The binder covers a patch of Deinococcus 7,8-dihydroneopterin aldolase made of neighbouring strands, a helical stretch carrying charged residues and a phenylalanine, and a largely nonpolar loop rich in proline and isoleucine. It is a 68-residue minibinder that lays two helices against this surface.

Target sequence: MPGASGGPLKSRGGDVSPVSGSLGYVRGMTSRPGKVVLAGLEFHARHGVYEEELRFGARFVVDLDLEWDFTHLSDHIDATVNYALVYESVRHEVTEKHFKLIEMLAERIAARILQEHSRLARVTVRVHKPHAPIPGIFRDVYAEVIREQVGTPGQDAAQESRAG

Starting binder sequence: GRLRREARRQLRENVLHMRGRRRAAAREGRGEEFSDEVADNYMAYLRSFYIQFLSEEDFDEFRRLLLQ

Computed backbone of the complex, before any changes:
């Protein structure tokens, strides 16, 4: 006796929540990550494998793309990624540490920046060595690393009902 | 031609960068880090990359630039 029970309508699942009053977000606005770029950070440093590179050093240039969600950003320094702190972290890795490979330097910068700035969703680091010791003519040599923040603990929970 | 111009541009960039470091060190009282011997060793290092594109006159020119 499976009545087609037309029982009272359960709460409507289609109701839309009001827009948050705290807003930088509005209906219809895309939520693609925003980006702040630090471009062309120049340093003298001694990265490389040749003894002369360690002795003389060379010019290095670092670019960073810092990506996170701006849609709920409030307008003050505590609500953003402080790029002066990012600059100092980069300066420290480049000028006070030594790496044989520019890809290793780029990797360590990316890892450090993500560790220090949990708000970031993604960082792209380019480490340029335009004066690389190569017997040839070129405009530039660089390594690029792209790293993304691992999920928060709540995001690590299984999402069993996600596909349903 | 073009290869020589590009090699000279790269050599110039190397030399001017190091000249800036030398001048900064001198202002900070560390001028001994950049003796004439260091300059000669540095130019020999750069020569190993550019010798196939440049003449001895080019290297003499840029050694003078380094020491200015």
């Amino acid at each position: 006796m499976p009545g087609a029970s037309g029982g009272p309508l359960k709460s409507r699942g289609g109701d839309v929540s009001p827009v948050s009053g705290s807003l930088g977000y509005v209906r219809g606005m895309t939520s693609r990550p925003g980006k702040v770029v630090l471009a062309g950070l120049e340093f003298h440093a001694r990265h490389g494998v040749y003894e002369e590179e360690l002795r003389f050093g060379a010019r290095f240039v670092v670019d960073l793309d810092l990506e996170w969600d701006f849609t709920h950003l409030s307008d003050h320094i505590d609500a953003t990624v402080n790029y002066a702190l990012v600059y100092e972290s980069v300066r420290h890795e480049v000028t006070e540490k030594h790496f044989k490979l520019i890809e290793m330097l780029a990797e360590r910068i990316a890892a450090r920046i993500l560790q220090e700035h949990s708000r970031l969703a993604r960082v792209t680091v380019r480490v340029h060595k335009p004066h690389a010791p190569i017997p040839g003519i070129f405009r530039d040599v660089y390594a690029e690393v792209i790293r993304e923040q691992v999920g928060t603990p709540g995001q690590d929970a299984a999402q069993e009902s996600r596909a349903g | 031609g073009r290869l020589r111009r590009e090699a000279r541009r790269q050599l110039r960039e190397n030399v001017l960068h190091m000249r800036g470091r030398r001048r900064a060190a001198a202002r900070e009282g560390r001028g001994e880090e950049f003796s004439d011997e260091v300059a000669d060793n540095y130019m020999a290092y750069l020569r190993s990359f550019y010798i196939q594109f440049l003449s001895e006159e080019d290297f003499d020119e840029f050694r003078r630039l380094l020491l200015q």

The binder's first helix runs from target I137 and F138, past target H131, to target H44 and F56. Its second helix sets aromatic side chains against target F56 and the target loop from P133 to I137. All structures and outcomes here are computed predictions, and none comes from an assay.

## Mutant 1: E6Q/E13D

E6Q/E13D is a better predicted binder than the starting design and becomes the current lead. On the first helix, Q6 rests against target I137 just as E6 did. E13 only grazed target H131, whereas the shorter D13 hydrogen-bonds to it and forms a salt bridge with target R59. Binder H17 also gains contact with target H131. The contacts point toward position 13, but the paired edits cannot be credited separately.

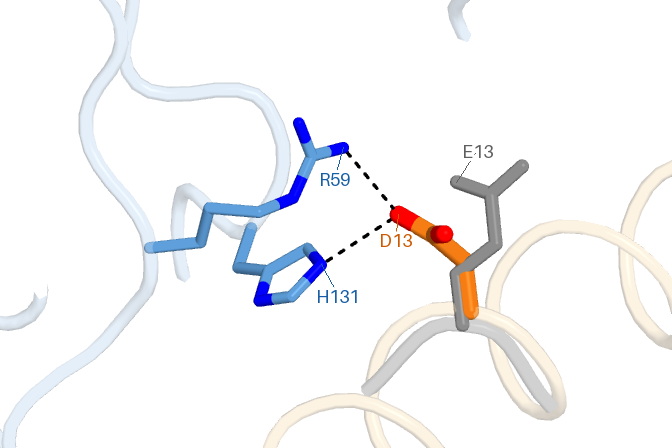
E13D beside target R59 and H131, with the old side chain in gray, the new one in orange and target residues in blue. Dashes in these pictures mark polar contacts in a single prediction; only those that persist from model to model count as bonds in the text.

## Mutant 2: D13H

D13H underperforms in silico, so D13 stays. Histidine gives up both the salt bridge to target R59 and the hydrogen bond to target H131, which it merely brushes. A compact, negatively charged side chain seems to suit these neighbours better than a mostly neutral ring.

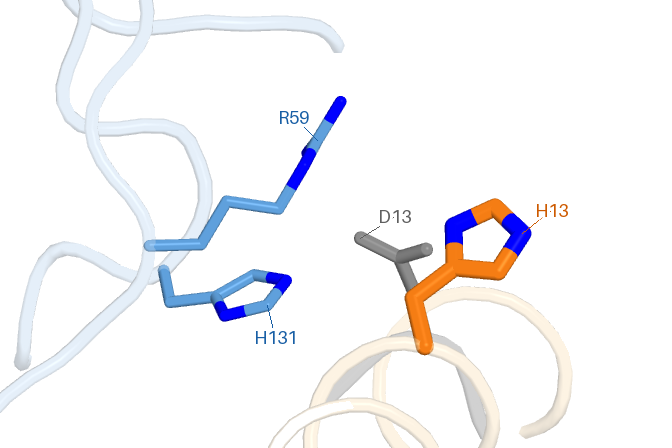
D13H beside target R59 and H131.

## Mutant 3: F49R

With F49R, the design is less likely to bind, by the model, and the edit is dropped. F49, on the second helix, lies against target P133, I134 and P135. Arginine trades this packing for a hydrogen bond to the backbone of target A132, probably poor compensation for uncovering a nonpolar surface.

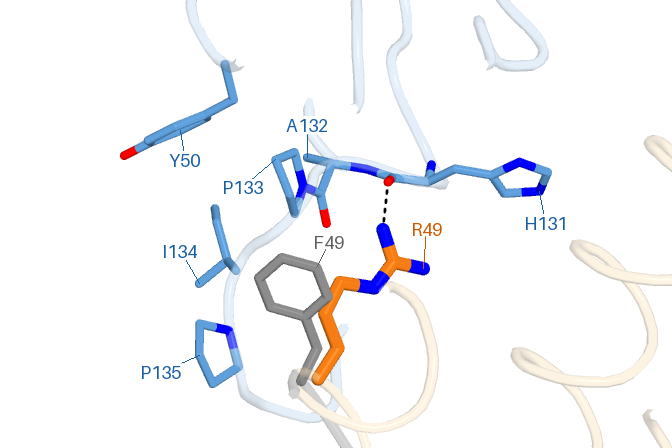
F49R with target Y50 and the target loop from H131 to P135.

## Mutant 4: N41E

N41E outperforms the current lead in silico and is carried forward. N41, on the second helix, scarcely reached target R55 and F56. Glutamate is longer and negatively charged, and its salt bridge with target R55 is the likely source of the gain. Binder M18 also picks up contact with target H44.

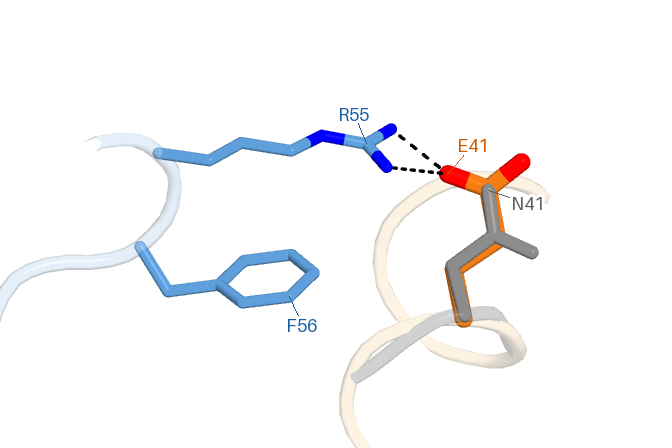
N41E beside target R55 and F56.

## Mutant 5: A7L/M18S

A7L/M18S is a far poorer predicted binder, and neither edit is kept. On the first helix, A7 had only marginal contact with target I137, while M18 packed against target H44 and F56. The mutant cannot be placed reliably on the target, so its contacts are unknown. Small, polar serine may remove important packing, or leucine may crowd the loop; this pair does not separate the two.

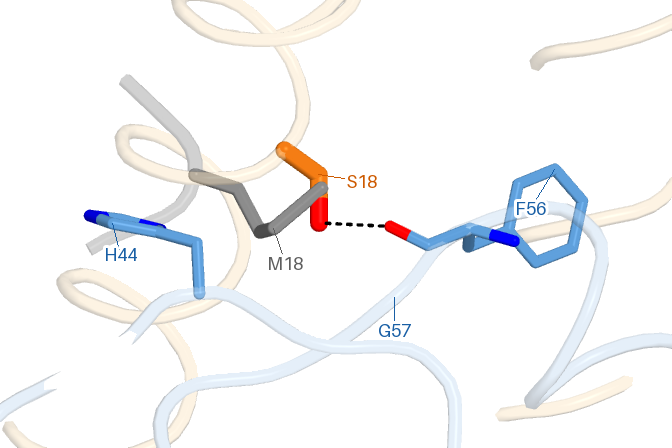
M18S with target H44, F56 and G57.

## Mutant 6: H17F

H17F underperforms the current lead in silico and is set aside. Both rings pack from the first helix against target H44, A58, R59 and H131, but only histidine hydrogen-bonds to target H44. In the mutant, binder R21 bonds to that residue instead, and binder M18 loses contact with it. The site appears to favor a ring with polar atoms.

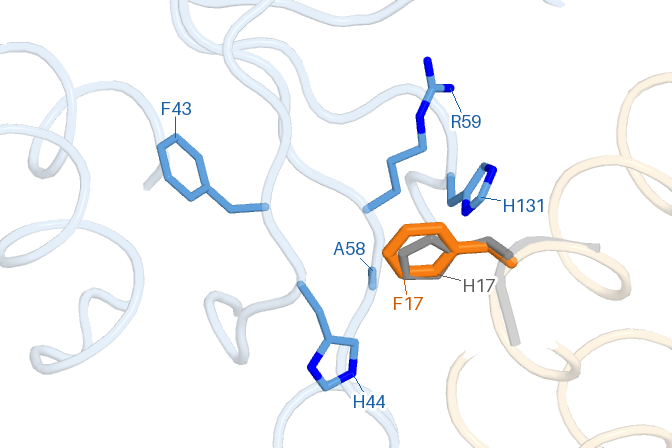
H17F among target F43, H44, A58, R59 and H131.

## Mutant 7: Q52M

Q52M leaves predicted binding about the same, and the current lead keeps Q52. This second-helix glutamine only skims target P135, and methionine finds no lasting partner on the target. The position seems too peripheral for a more hydrophobic side chain to matter.

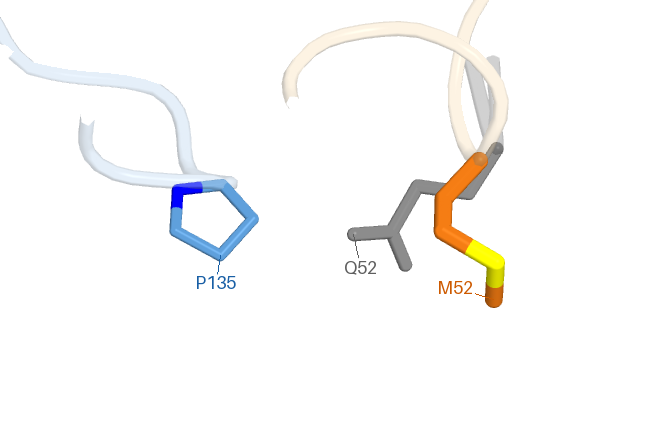
Q52M near target P135.

## Mutant 8: Q10P

Q10P performs about as well as the current lead in silico and is not adopted. Q10 touched target I137 and hydrogen-bonded to the backbone of target F138; proline just grazes target H131. Binder A7 gains packing on target I137, while binder H17 loses target H131. Since proline also tends to strain a helix, a penalty would be reasonable, and the contacts do not clearly explain its absence.

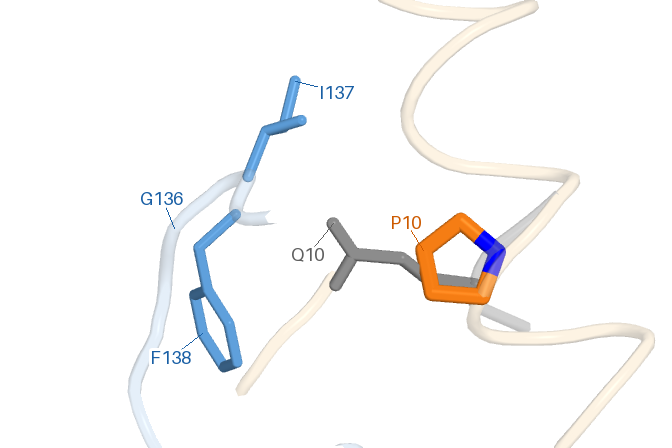
Q10P beside target G136, I137 and F138.

## Mutant 9: F49A

F49A makes the design far less likely to bind, by the model, so F49 remains. Alanine still touches target P133 and I134 but no longer reaches target P135. Binder Y45 and L46 gain contact with target P133. On the other helix, binder D13 gains packing on target H131 but loses its salt bridge, and binder Q10 and H17 each lose some packing. The large ring plausibly helps seat both helices.

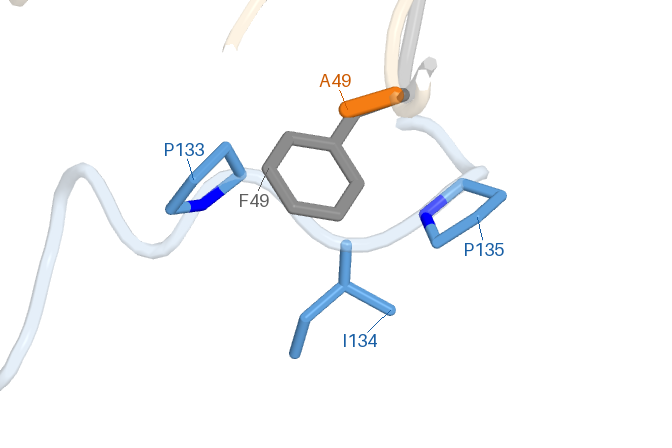
F49A against target P133, I134 and P135.

## Mutant 10: R21V

R21V gives a better predicted binder, which becomes the current lead. Arginine and valine both pack from the first helix against target H44, so the contacts alone do not explain the gain. Perhaps a compact, uncharged side chain makes the same contact without the cost of ordering a long, flexible one.

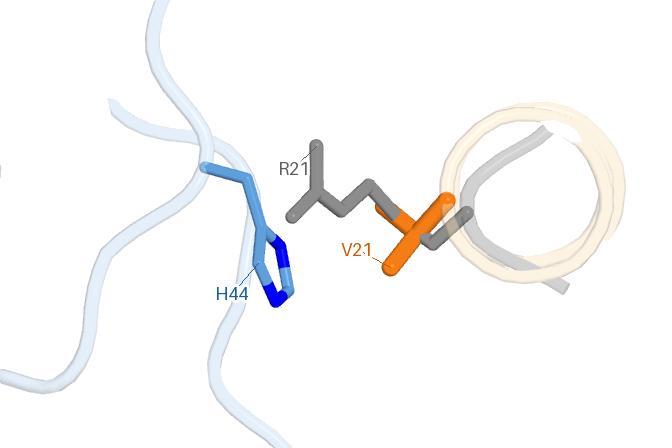
R21V beside target H44.

## Mutant 11: Y45M

Y45M is a poorer predicted binder and is discarded. Methionine keeps this second-helix position in touch with target E52 and F56. Elsewhere, binder E41 gains packing on target F56 and binder F53 loses target G136. The flat, rigid tyrosine ring may hold the helix in place better than a flexible chain does.

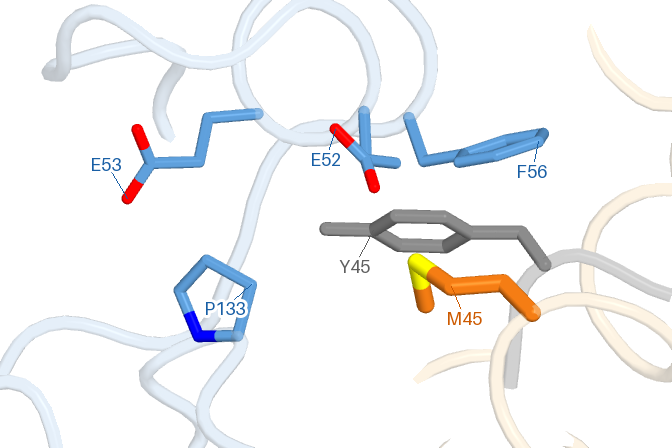
Y45M with target E52, E53, F56 and P133.

## Mutant 12: S48R

By the model, S48R is more likely to bind, and the edit joins the current lead. S48, on the second helix, hardly touched target P135. The much longer arginine forms a salt bridge with target E52. As at binder position 41, the benefit probably comes from giving a barely engaged position the reach and charge to pair with the target.

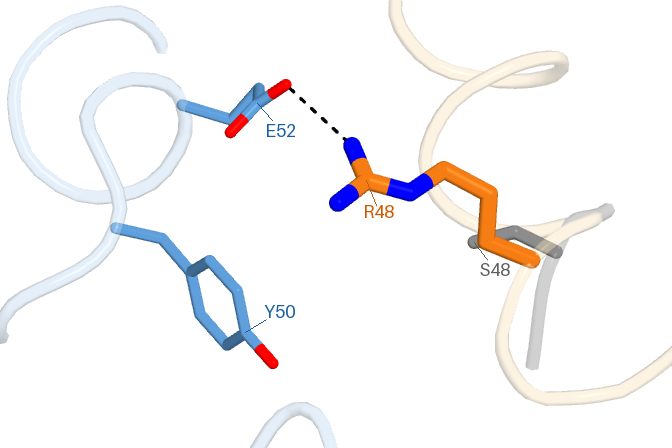
S48R beside target Y50 and E52.

## Mutant 13: L3Y/V21L

The double mutant L3Y/V21L underperforms in silico, leaving L3 and V21 in place. Binder position 3 only brushes target I137 with either side chain, and L21 still meets target H44. However, binder M18 and V38 both lose their packing on target F56. The larger leucine might push this end of the binder outward, though an effect of L3Y cannot be excluded.

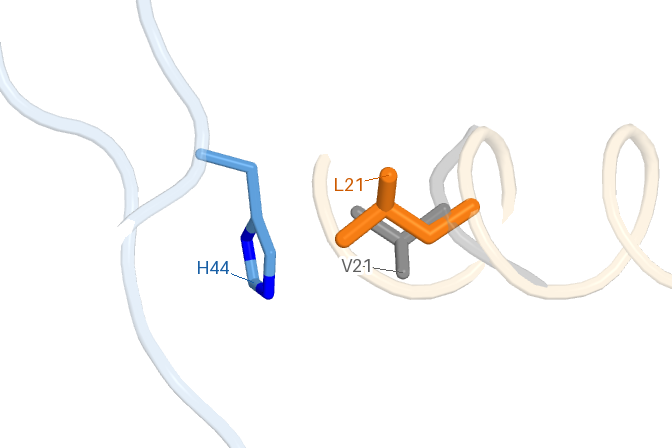
V21L beside target H44.

## Mutant 14: N14L

N14L yields a poorer predicted binder, so N14 is retained. Both side chains lie against target H131 from the first helix, and no change of partners accounts for the decline. A small polar amide may simply suit the neighbouring histidine better than a hydrocarbon does.

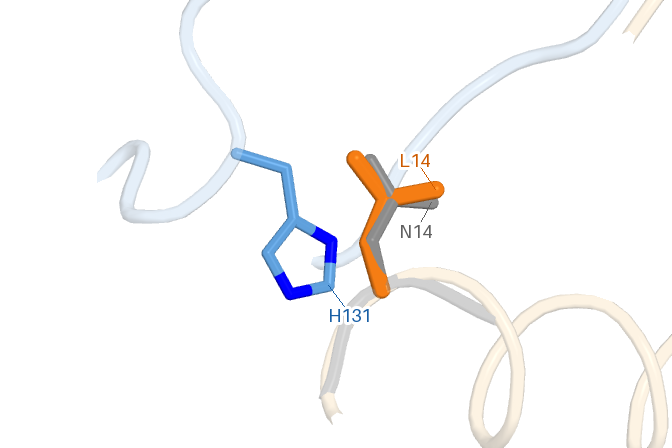
N14L beside target H131.

## Mutant 15: F34Y

F34Y is about as likely to bind as the current lead, by the model, and is not carried forward. F34, in a binder loop, had no consistent contact with the target. Tyrosine hydrogen-bonds to target H44 and R46 and to the backbone of target F56. These bonds may only repay the cost of displacing water and ordering the loop.

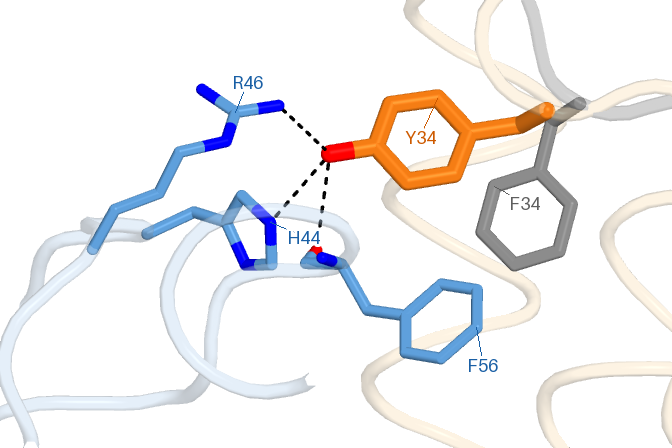
F34Y with target H44, R46 and F56.

## Mutant 16: Y42W

Y42W makes little difference in silico, and Y42 stays. Either ring packs from the second helix against target F56. Tyrosine apparently covers the available surface already, leaving little for the larger tryptophan to add.

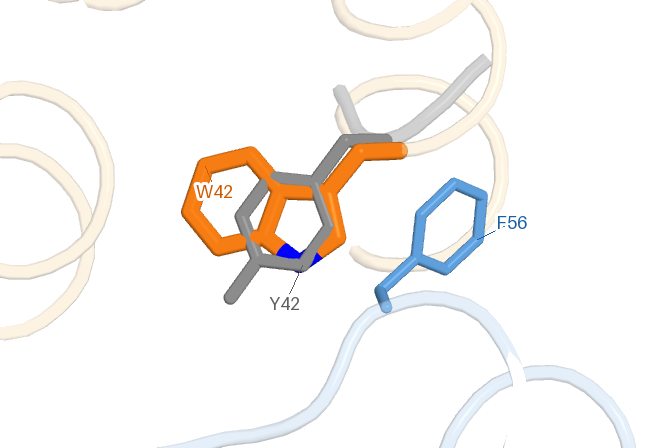
Y42W against target F56.

## The resulting design

The best design overall is mutant 12, which carries E6Q/E13D/R21V/N41E/S48R. It is a far better predicted binder than the starting design, and its interface is modelled with confidence.

Final binder sequence: GRLRRQARRQLRDNVLHMRGVRRAAAREGRGEEFSDEVADEYMAYLRRFYIQFLSEEDFDEFRRLLLQ

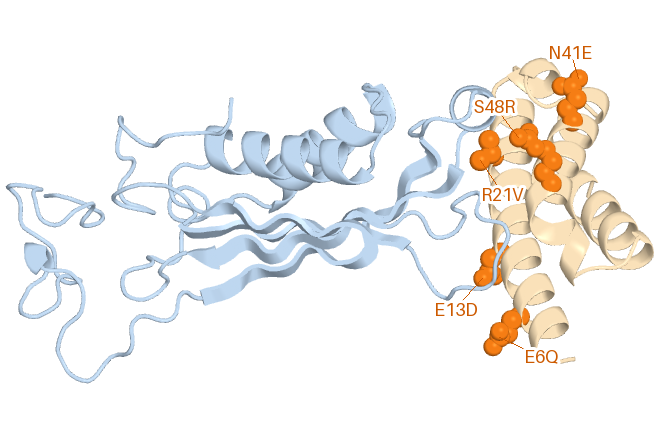
The whole final complex, with the target in pale blue, the binder in pale orange and side chains that differ from the start as orange spheres.

## What the target favors

The predictions favor a nonpolar core with complementary charges at its rim. On the binder's second helix, aromatic F49 and F53 cover the target loop from P133 to I137, while V38, Y42 and Y45 gather around target F56. Tyrosine is preferred to methionine at binder position 45, and either tyrosine or tryptophan serves at 42. An acid at binder position 41 pairs with target R55, and a long basic side chain at 48 pairs with target E52.

On the first helix, the predictions favor a hydrogen-bonding histidine at 17 and a compact valine at 21, both against target H44, and asparagine at 14 beside target H131. Binder M18 bridges target H44 and F56. Aspartate is preferred to histidine at binder position 13, although its salt bridge is not among the final model's contacts.

The edits most strongly disfavored are F49A and the pair A7L/M18S. The predictions also argue against arginine at binder position 49, the nonpolar replacements N14L and H17F, and the pair L3Y/V21L. Extra hydrogen bonds from the binder's loop and methionine at its peripheral position 52 bring no predicted gain.